# Fitting a minibinder to phosphoheptose isomerase 1

Phosphoheptose isomerase 1 is a bacterial enzyme that helps make heptose sugars. The site considered here spans helices, strands and loops, mixing charged and polar side chains with a few nonpolar spots and exposed backbone groups.

The target sequence: MLDMIRSYLDGIGGLVMRIPPEGIRRVTNTILEAWRNGRRVMVFGNGGGSATAAHFVCDLAKGTSAPGRRRLKAISLAENVPLLTAWANDTDYTNTFGEQLRNLVEPGDVVIGLSGSGMSPNVVNALKLANEEGALTVLFSGFDGGEAARVASESIIVPSSDMQQIEDVHLILAHIVFRCVREQMSSED

The starting minibinder, 63 residues long: MDEAKAAAFRNVSLRQYQEYKETKDPKREYLAKVAYKNAKKYAEKYPDDEEIKEIIKELEEKL

A model of the two together, with the target as the first chain:
Amino acid sequence: MLDMIRSYLDGIGGLVMRIPPEGIRRVTNTILEAWRNGRRVMVFGNGGGSATAAHFVCDLAKGTSAPGRRRLKAISLAENVPLLTAWANDTDYTNTFGEQLRNLVEPGDVVIGLSGSGMSPNVVNALKLANEEGALTVLFSGFDGGEAARVASESIIVPSSDMQQIEDVHLILAHIVFRCVREQMSSED
Amino acid sequence: MDEAKAAAFRNVSLRQYQEYKETKDPKREYLAKVAYKNAKKYAEKYPDDEEIKEIIKELEEKL
Repeated sequence: MLDMIRSYLDGIGGLVMRIPPEGIRRVTNTILEAWRNGRRVMVFGNGGGSATAAHFVCDLAKGTSAPGRRRLKAISLAENVPLLTAWANDTDYTNTFGEQLRNLVEPGDVVIGLSGSGMSPNVVNALKLANEEGALTVLFSGFDGGEAARVASESIIVPSSDMQQIEDVHLILAHIVFRCVREQMSSED
Repeated sequence: MDEAKAAAFRNVSLRQYQEYKETKDPKREYLAKVAYKNAKKYAEKYPDDEEIKEIIKELEEKL
């Protein structure tokens, strides 16, 4: 038991130091540009990625608010269970995020997919749809980024095959991006 | 299509086109397709934009 615990702790410590700061800065600036232009930021993922998407949106929507400041329009697509099940049941689970984007996405919006494997078909399909609708696409993944990294405009790929550690780092990335966005918005007040 | 949406299509198509020029296969072919589609959307409103016309012409030859 202790060897597994130590191995996990050592693994996550090493992973966080390998994430290039330049990629985080680029995603931060992509979100800030959407905010400056009154565009939406839409976030989604499966399983633990759905929880991270909701958390990130809470931070981006509420945590960046201040009196008199233009609000950041952040939306999570993983939380309307009737809508998810309607698309999954009536068509296919691969359509569960892309069909929601069809109702919402506009040119210049930012669309952020979370997929540890980079192979989640509903994430890949949503990123493709977003690109074709003139949105800016961002991926948080792991492994080698998979199919999703081949279609996203920007990616942060956690260099790991440990799904739990990948998901840990995704939340760390969300927190760092949120803090940088908040700091920059405050400087523009 | 209003001017703000047209400007967004232009900006996105140019960013995708720049990435297409800098990236190797397999992502390169996909980037060409999406850059073309977004540039064509912009050109619906501004058909005389020379930079976008040249990009469309180049990508039509590739696609």

Every structure and binding outcome here comes from computation, not experiment. Each trial mutates the best design so far, called the parent sequence, and is compared with it. Mutations always belong to the binder.

## Trial 1: V12->P

V12 sits in the binder's first helix. The starting design has no reliable placement on the target, so none of its residues has assignable contacts. With V12->P, predicted binding holds about steady, and the parent sequence stays. Proline usually disrupts helices, but there may be little predicted binding to lose.

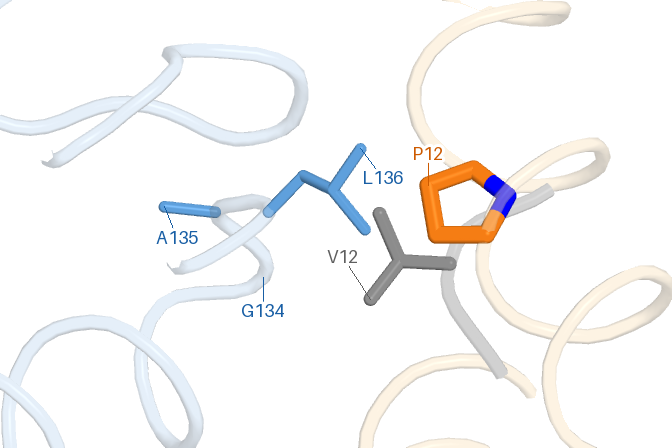
V12->P near target G134, A135 and L136, with the old side chain in gray, the new one in orange and target residues in blue. Dashes in these pictures mark polar contacts in a single prediction; only those that persist from model to model count as bonds in the text.

## Trial 2: N38->F

This mutation replaces a small polar residue in the second helix with an aromatic one. In the modeled complex, the variant binds about as favorably as the parent sequence and is not kept. Its placement remains uncertain, suggesting that a nonpolar ring here cannot anchor the binder alone.

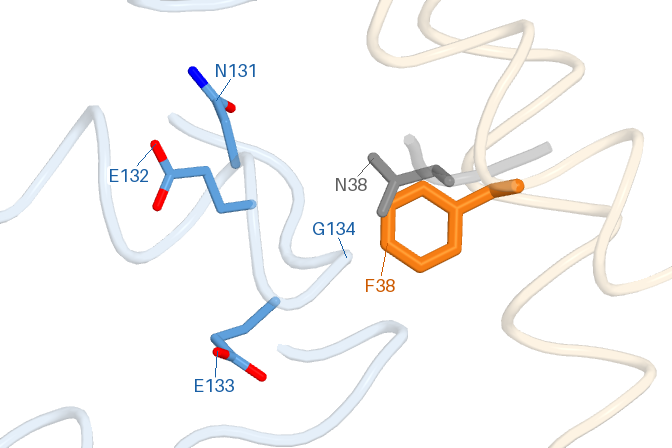
N38->F beside target N131, E132, E133 and G134.

## Trial 3: K27->D

What is modeled here is a positive-to-negative swap in the second helix, and it appears to leave binding essentially unaffected. With no dependable pose before or after, there are no contacts to interpret. K27 stays.

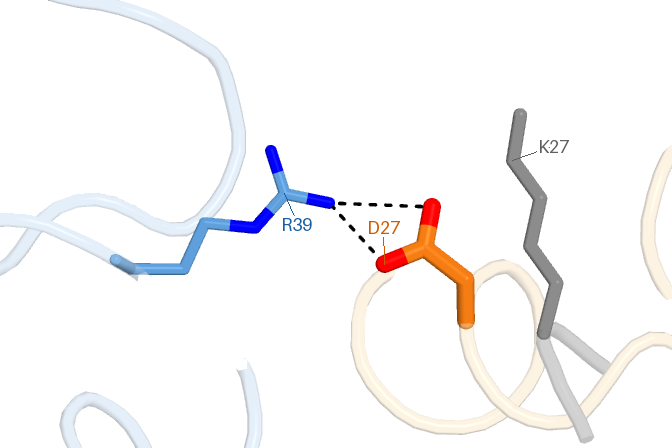
K27->D near target R39, with the old binder laid onto the new pose.

## Trial 4: K5->Y + Q16->G + K27->R

The first helix receives a tyrosine and a glycine, while the second trades one positive side chain for another. Together, these mutations are predicted to make the design bind worse, and they are dropped. The pose is still unresolved. Glycine may loosen the helix, but its effect cannot be separated from the others.

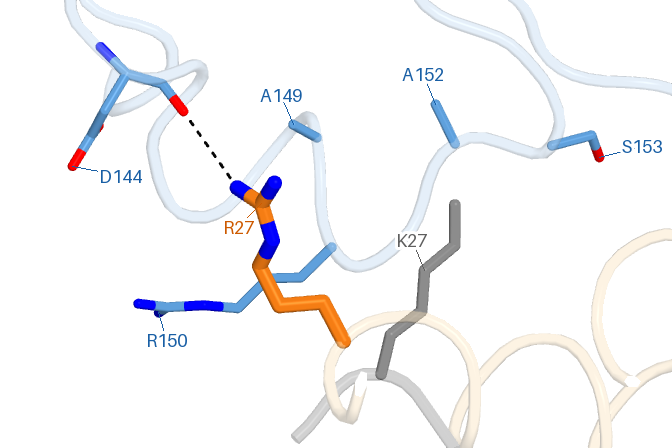
K27->R near target D144, A149, R150, A152 and S153.

## Trial 5: F9->W

F9, in the first helix, becomes a larger aromatic residue. Predicted binding stays roughly level with the parent sequence, which is retained. The extra ring area does not settle the binder onto the target.

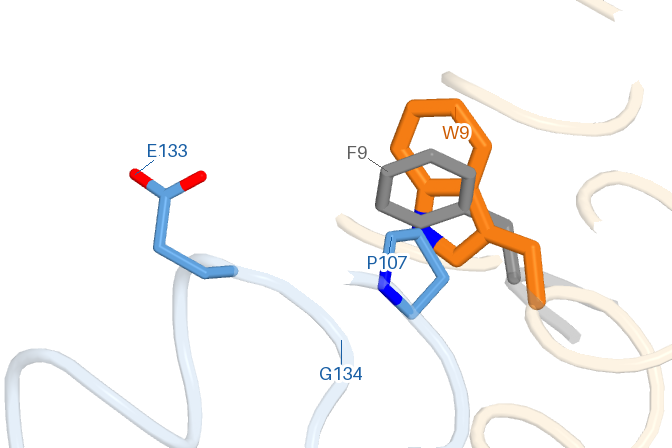
F9->W beside target P107, E133 and G134.

## Trial 6: R15->Q + Q16->Y + K27->Y

This combination removes a positive charge from each of the first two helices and adds two tyrosines. The variant is predicted to bind less favorably than the parent sequence and is discarded. Without a trustworthy pose, contacts cannot explain the decline, and no single mutation can be blamed.

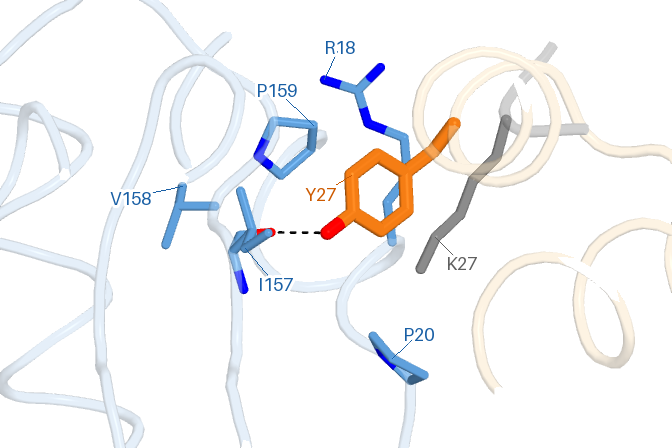
K27->Y near target R18, P20, I157, V158 and P159, with the old binder laid onto the new pose.

## Trial 7: K21->F + V34->I + N38->H

K21 lies in the first helix, while V34 and N38 are one turn apart in the second. Modeled together, the mutations appear to enhance binding, and all three enter the parent sequence.

The binder now has a defined pose. I34 rests against target N131, while H38 hydrogen-bonds to that residue's backbone and touches target E132. F21 makes no lasting contact. The second-helix pair is therefore the likelier cause, though the trial isolates none of the three.

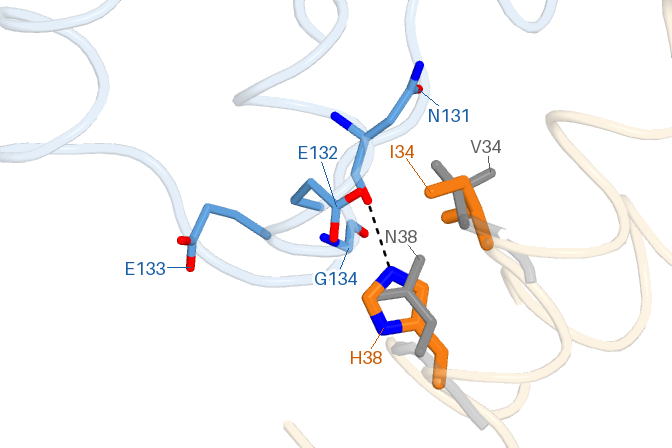
V34->I and N38->H beside target N131, E132, E133 and G134.

## Trial 8: F9->Y

F9 now lies against target P107 and G134. Adding a hydroxyl to its ring is predicted to make the design bind better, and Y9 is carried forward.

Y9 keeps the contact with target P107. Elsewhere, H38 loses its hydrogen bond to target N131, and binder R28 approaches the similarly charged target R26. Neither shift looks helpful, so the contacts leave this gain unexplained.

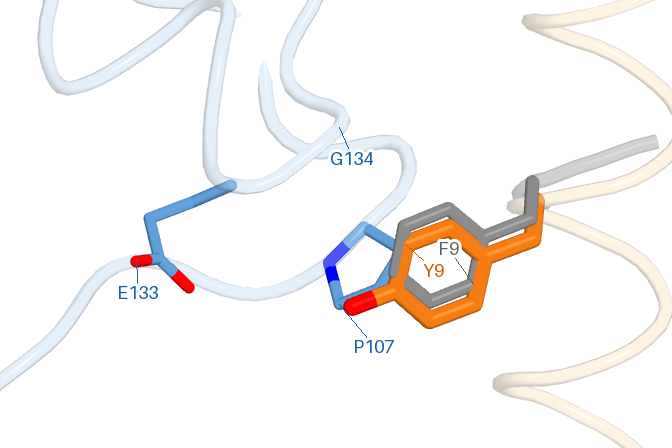
F9->Y beside target P107, E133 and G134.

## Trial 9: K27->E + R28->H + I34->V

In the second helix, K27 touches target R150 and hydrogen-bonds to the backbone of target A152. R28 bonds to the backbone of target S153 near target R26, and I34 covers target N131 and E132.

Predicted binding deteriorates sharply, and the parent sequence stays. The variant has no reliable pose. Losing long hydrogen-bond donors and trimming a packing side chain could both contribute, but their shares are unknown.

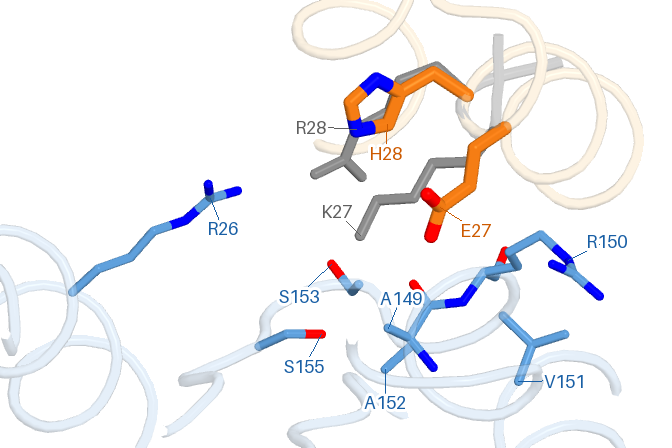
K27->E and R28->H near target R26, R150, A152 and S153, with the variant laid onto the earlier pose.

## Trial 10: Y9->K

Y9 presses its ring against target P107. In the modeled complex, the lysine variant binds far less favorably than the parent sequence, loses its defined placement and is dropped. A flexible, charged chain probably cannot replace the flat surface that both phenylalanine and tyrosine offer to proline.

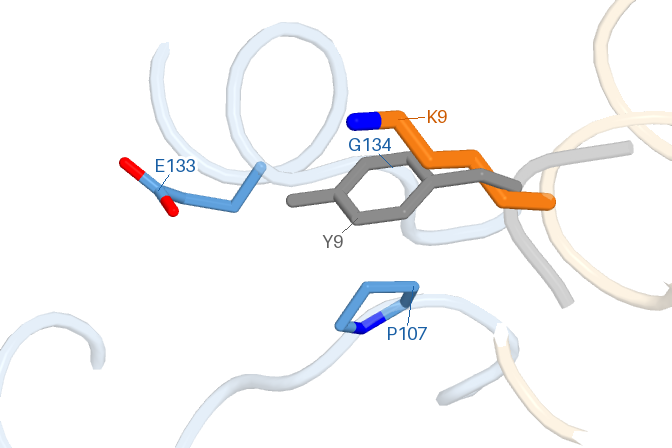
Y9->K near target P107, E133 and G134, with the variant laid onto the earlier pose.

## Trial 11: N11->R

N11, in the first helix, has no consistent partner on the target. Modeled as arginine, it appears to enhance binding, and R11 joins the parent sequence.

The longer side chain reaches target N37. Meanwhile, binder R15 moves away from the like charge of target R26, binder E19 loses its salt bridge to that residue, and K27 stops touching target R150. Added reach and reduced repulsion may outweigh those losses.

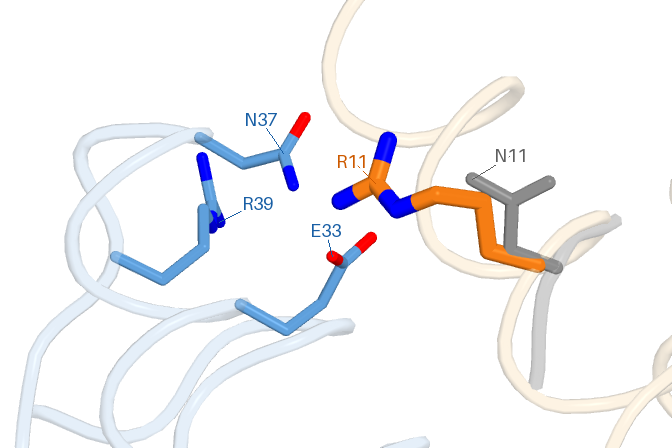
N11->R beside target E33, N37 and R39.

## Trial 12: K37->R

K37, in the second helix, forms a salt bridge with target E132. Substituting arginine is predicted to make the design bind far worse, so K37 stays. The charge is unchanged, yet the pose becomes uncertain. Arginine's broad, flat tip may fit poorly where lysine's compact amine sits.

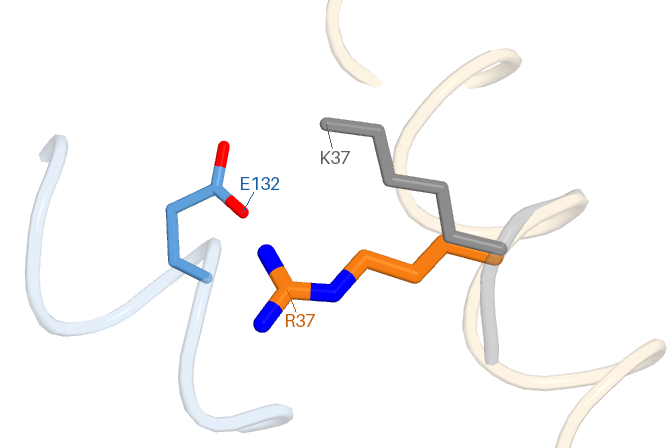
K37->R near target E132, with the variant laid onto the earlier pose.

## Trial 13: Y17->F

Y17 is a first-helix residue with no sustained target contact. With its hydroxyl removed, predicted binding improves over the parent sequence, and F17 is kept.

F17 does not engage the target either, but R11 gains a hydrogen bond to target N37. The benefit may be indirect, perhaps through how the binder's helices sit together.

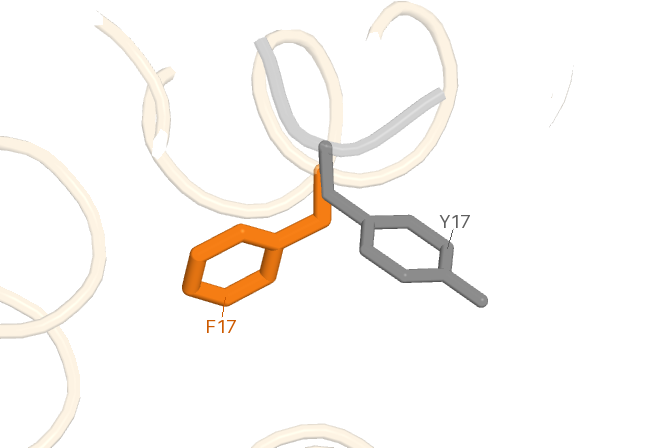
Y17->F, with no target residue close enough to be drawn.

## Trial 14: Y46->N

Y46 sits in a binder loop and makes no regular contact with the target. In the computed complex, the asparagine variant binds about as favorably as the parent sequence and is not adopted. N46 also stays clear of the target. Binder R15 gains a salt bridge to target E33, a reminder that an added contact need not improve a prediction.

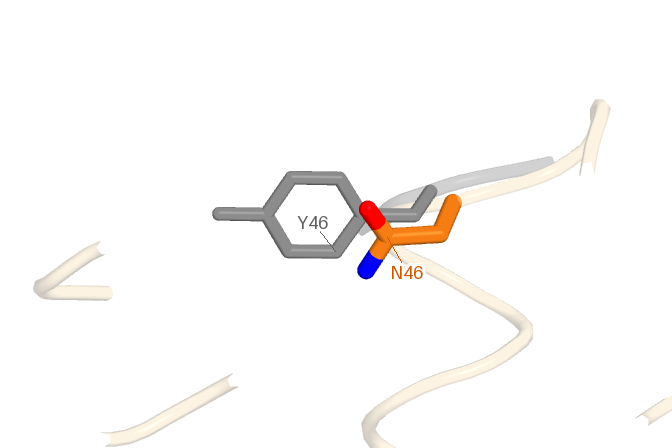
Y46->N, with no target residue near enough to appear.

## Trial 15: L31->I

L31, in the second helix, leans on target S153. What is modeled is its isomer isoleucine, and it appears to impair binding severely, so L31 stays. The binder no longer has a dependable pose. Isoleucine branches closer to the backbone, which may spoil the fit or strain the helix.

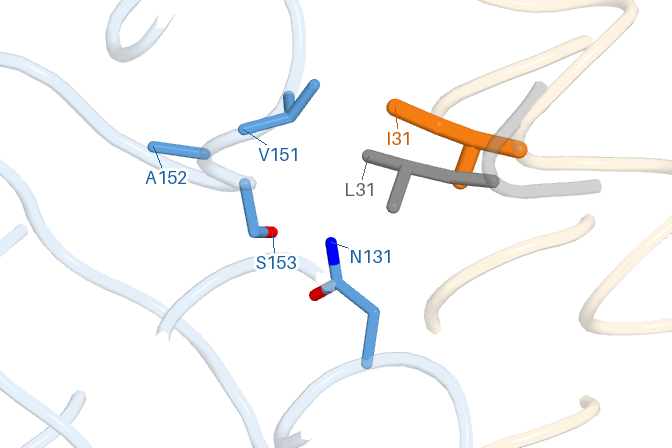
L31->I near target N131, V151, A152 and S153, with the variant laid onto the earlier pose.

## Trial 16: Y30->W

Y30, also in the second helix, hydrogen-bonds to target N131 and rests on target V151. Tryptophan is predicted to make the design bind much worse and is rejected.

W30 touches target K128, N131 and V151, but the hydrogen bond is gone. Elsewhere, V12 meets target G134 and K5 leaves target E106. Broader contact apparently cannot make up for a well-placed hydroxyl, and the bulkier ring may shift the binder.

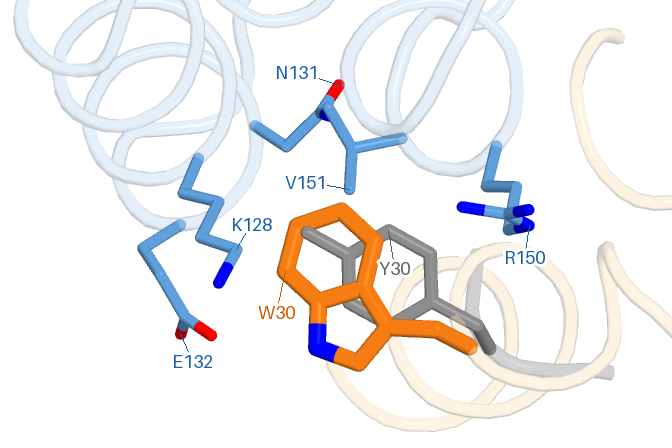
Y30->W among target K128, N131, E132, R150 and V151.

## Trial 17: R15->A

From the first helix, R15 hydrogen-bonds to target T30, lies along target L136 and forms a salt bridge with target E154. With alanine, predicted binding deteriorates steeply versus the parent sequence, so R15 stays.

A15 keeps none of those contacts, which probably explains the drop. V12 and H38 now touch target G134, and H38 regains its bond to the backbone of target N131, but these gains do not compensate.

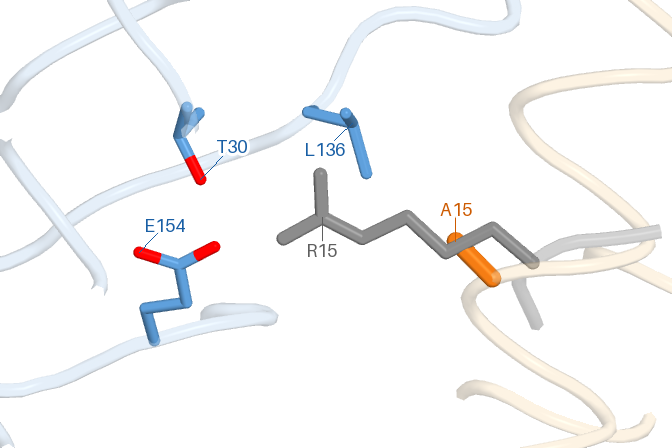
R15->A beside target T30, L136 and E154.

## Trial 18: K5->A

K5, early in the first helix, lies against target E106 and P107. The alanine variant is predicted to bind more favorably than the parent sequence and replaces it.

A5 only grazes target R39 and P107, so new contacts do not explain the gain. Alanine may steady the helix or avoid the cost of confining a flexible lysine.

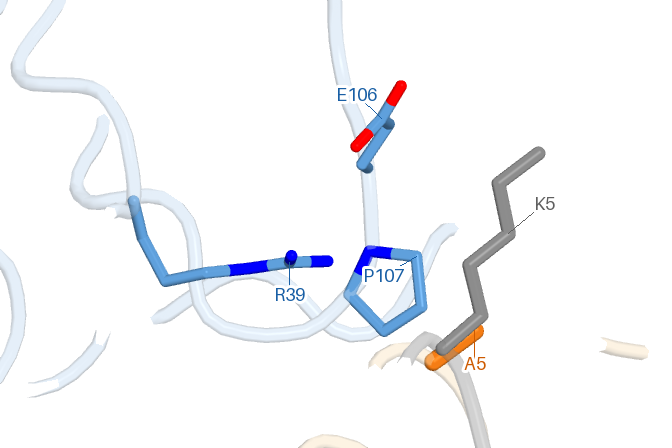
K5->A near target R39, E106 and P107.

## What this target wants from a binder

The best design carries K5->A + F9->Y + N11->R + Y17->F + K21->F + V34->I + N38->H. It is predicted to bind far better than the start, with a confidently modeled interface.

Its sequence: MDEAAAAAYRRVSLRQFQEYFETKDPKREYLAKIAYKHAKKYAEKYPDDEEIKEIIKELEEKL

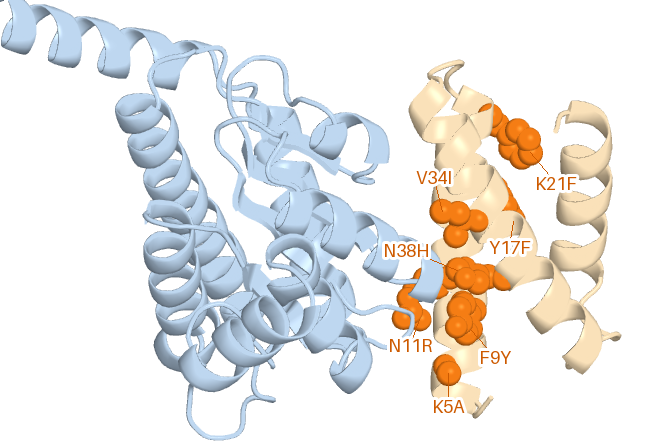
The final complex, with the target in pale blue, the binder in pale orange and side chains that differ from the start as orange spheres.

On the binder's first helix, the predictions favor an aromatic ring and two long positive side chains. Y9 covers target P107 and G134. R11 hydrogen-bonds to target N37 and pairs with target E33, despite the nearby positive charge of target R39, while R15 ties together target T30, L136 and E154. In supporting roles, A8 touches target P107, V12 touches target L136, and Q16 hydrogen-bonds to target S153. Alanine is preferred to lysine at binder position 5, and phenylalanine to tyrosine at position 17, away from the interface.

On the second helix, the predictions favor precise shapes and hydrogen bonds to exposed backbone. K27, R28 and H38 bond to the backbones of target A152, S153 and E132, respectively. Y30, L31 and I34 gather around target N131, with the tyrosine supplying a hydrogen bond and the other two supplying nonpolar packing. K37 pairs with target E132.

The predictions argue against lysine at binder position 9, shortening R15 to alanine, and the combination K27->E + R28->H + I34->V. They also warn against assuming that similar residues are interchangeable: Y30->W, L31->I and K37->R all look conservative, yet each causes a large loss in predicted binding.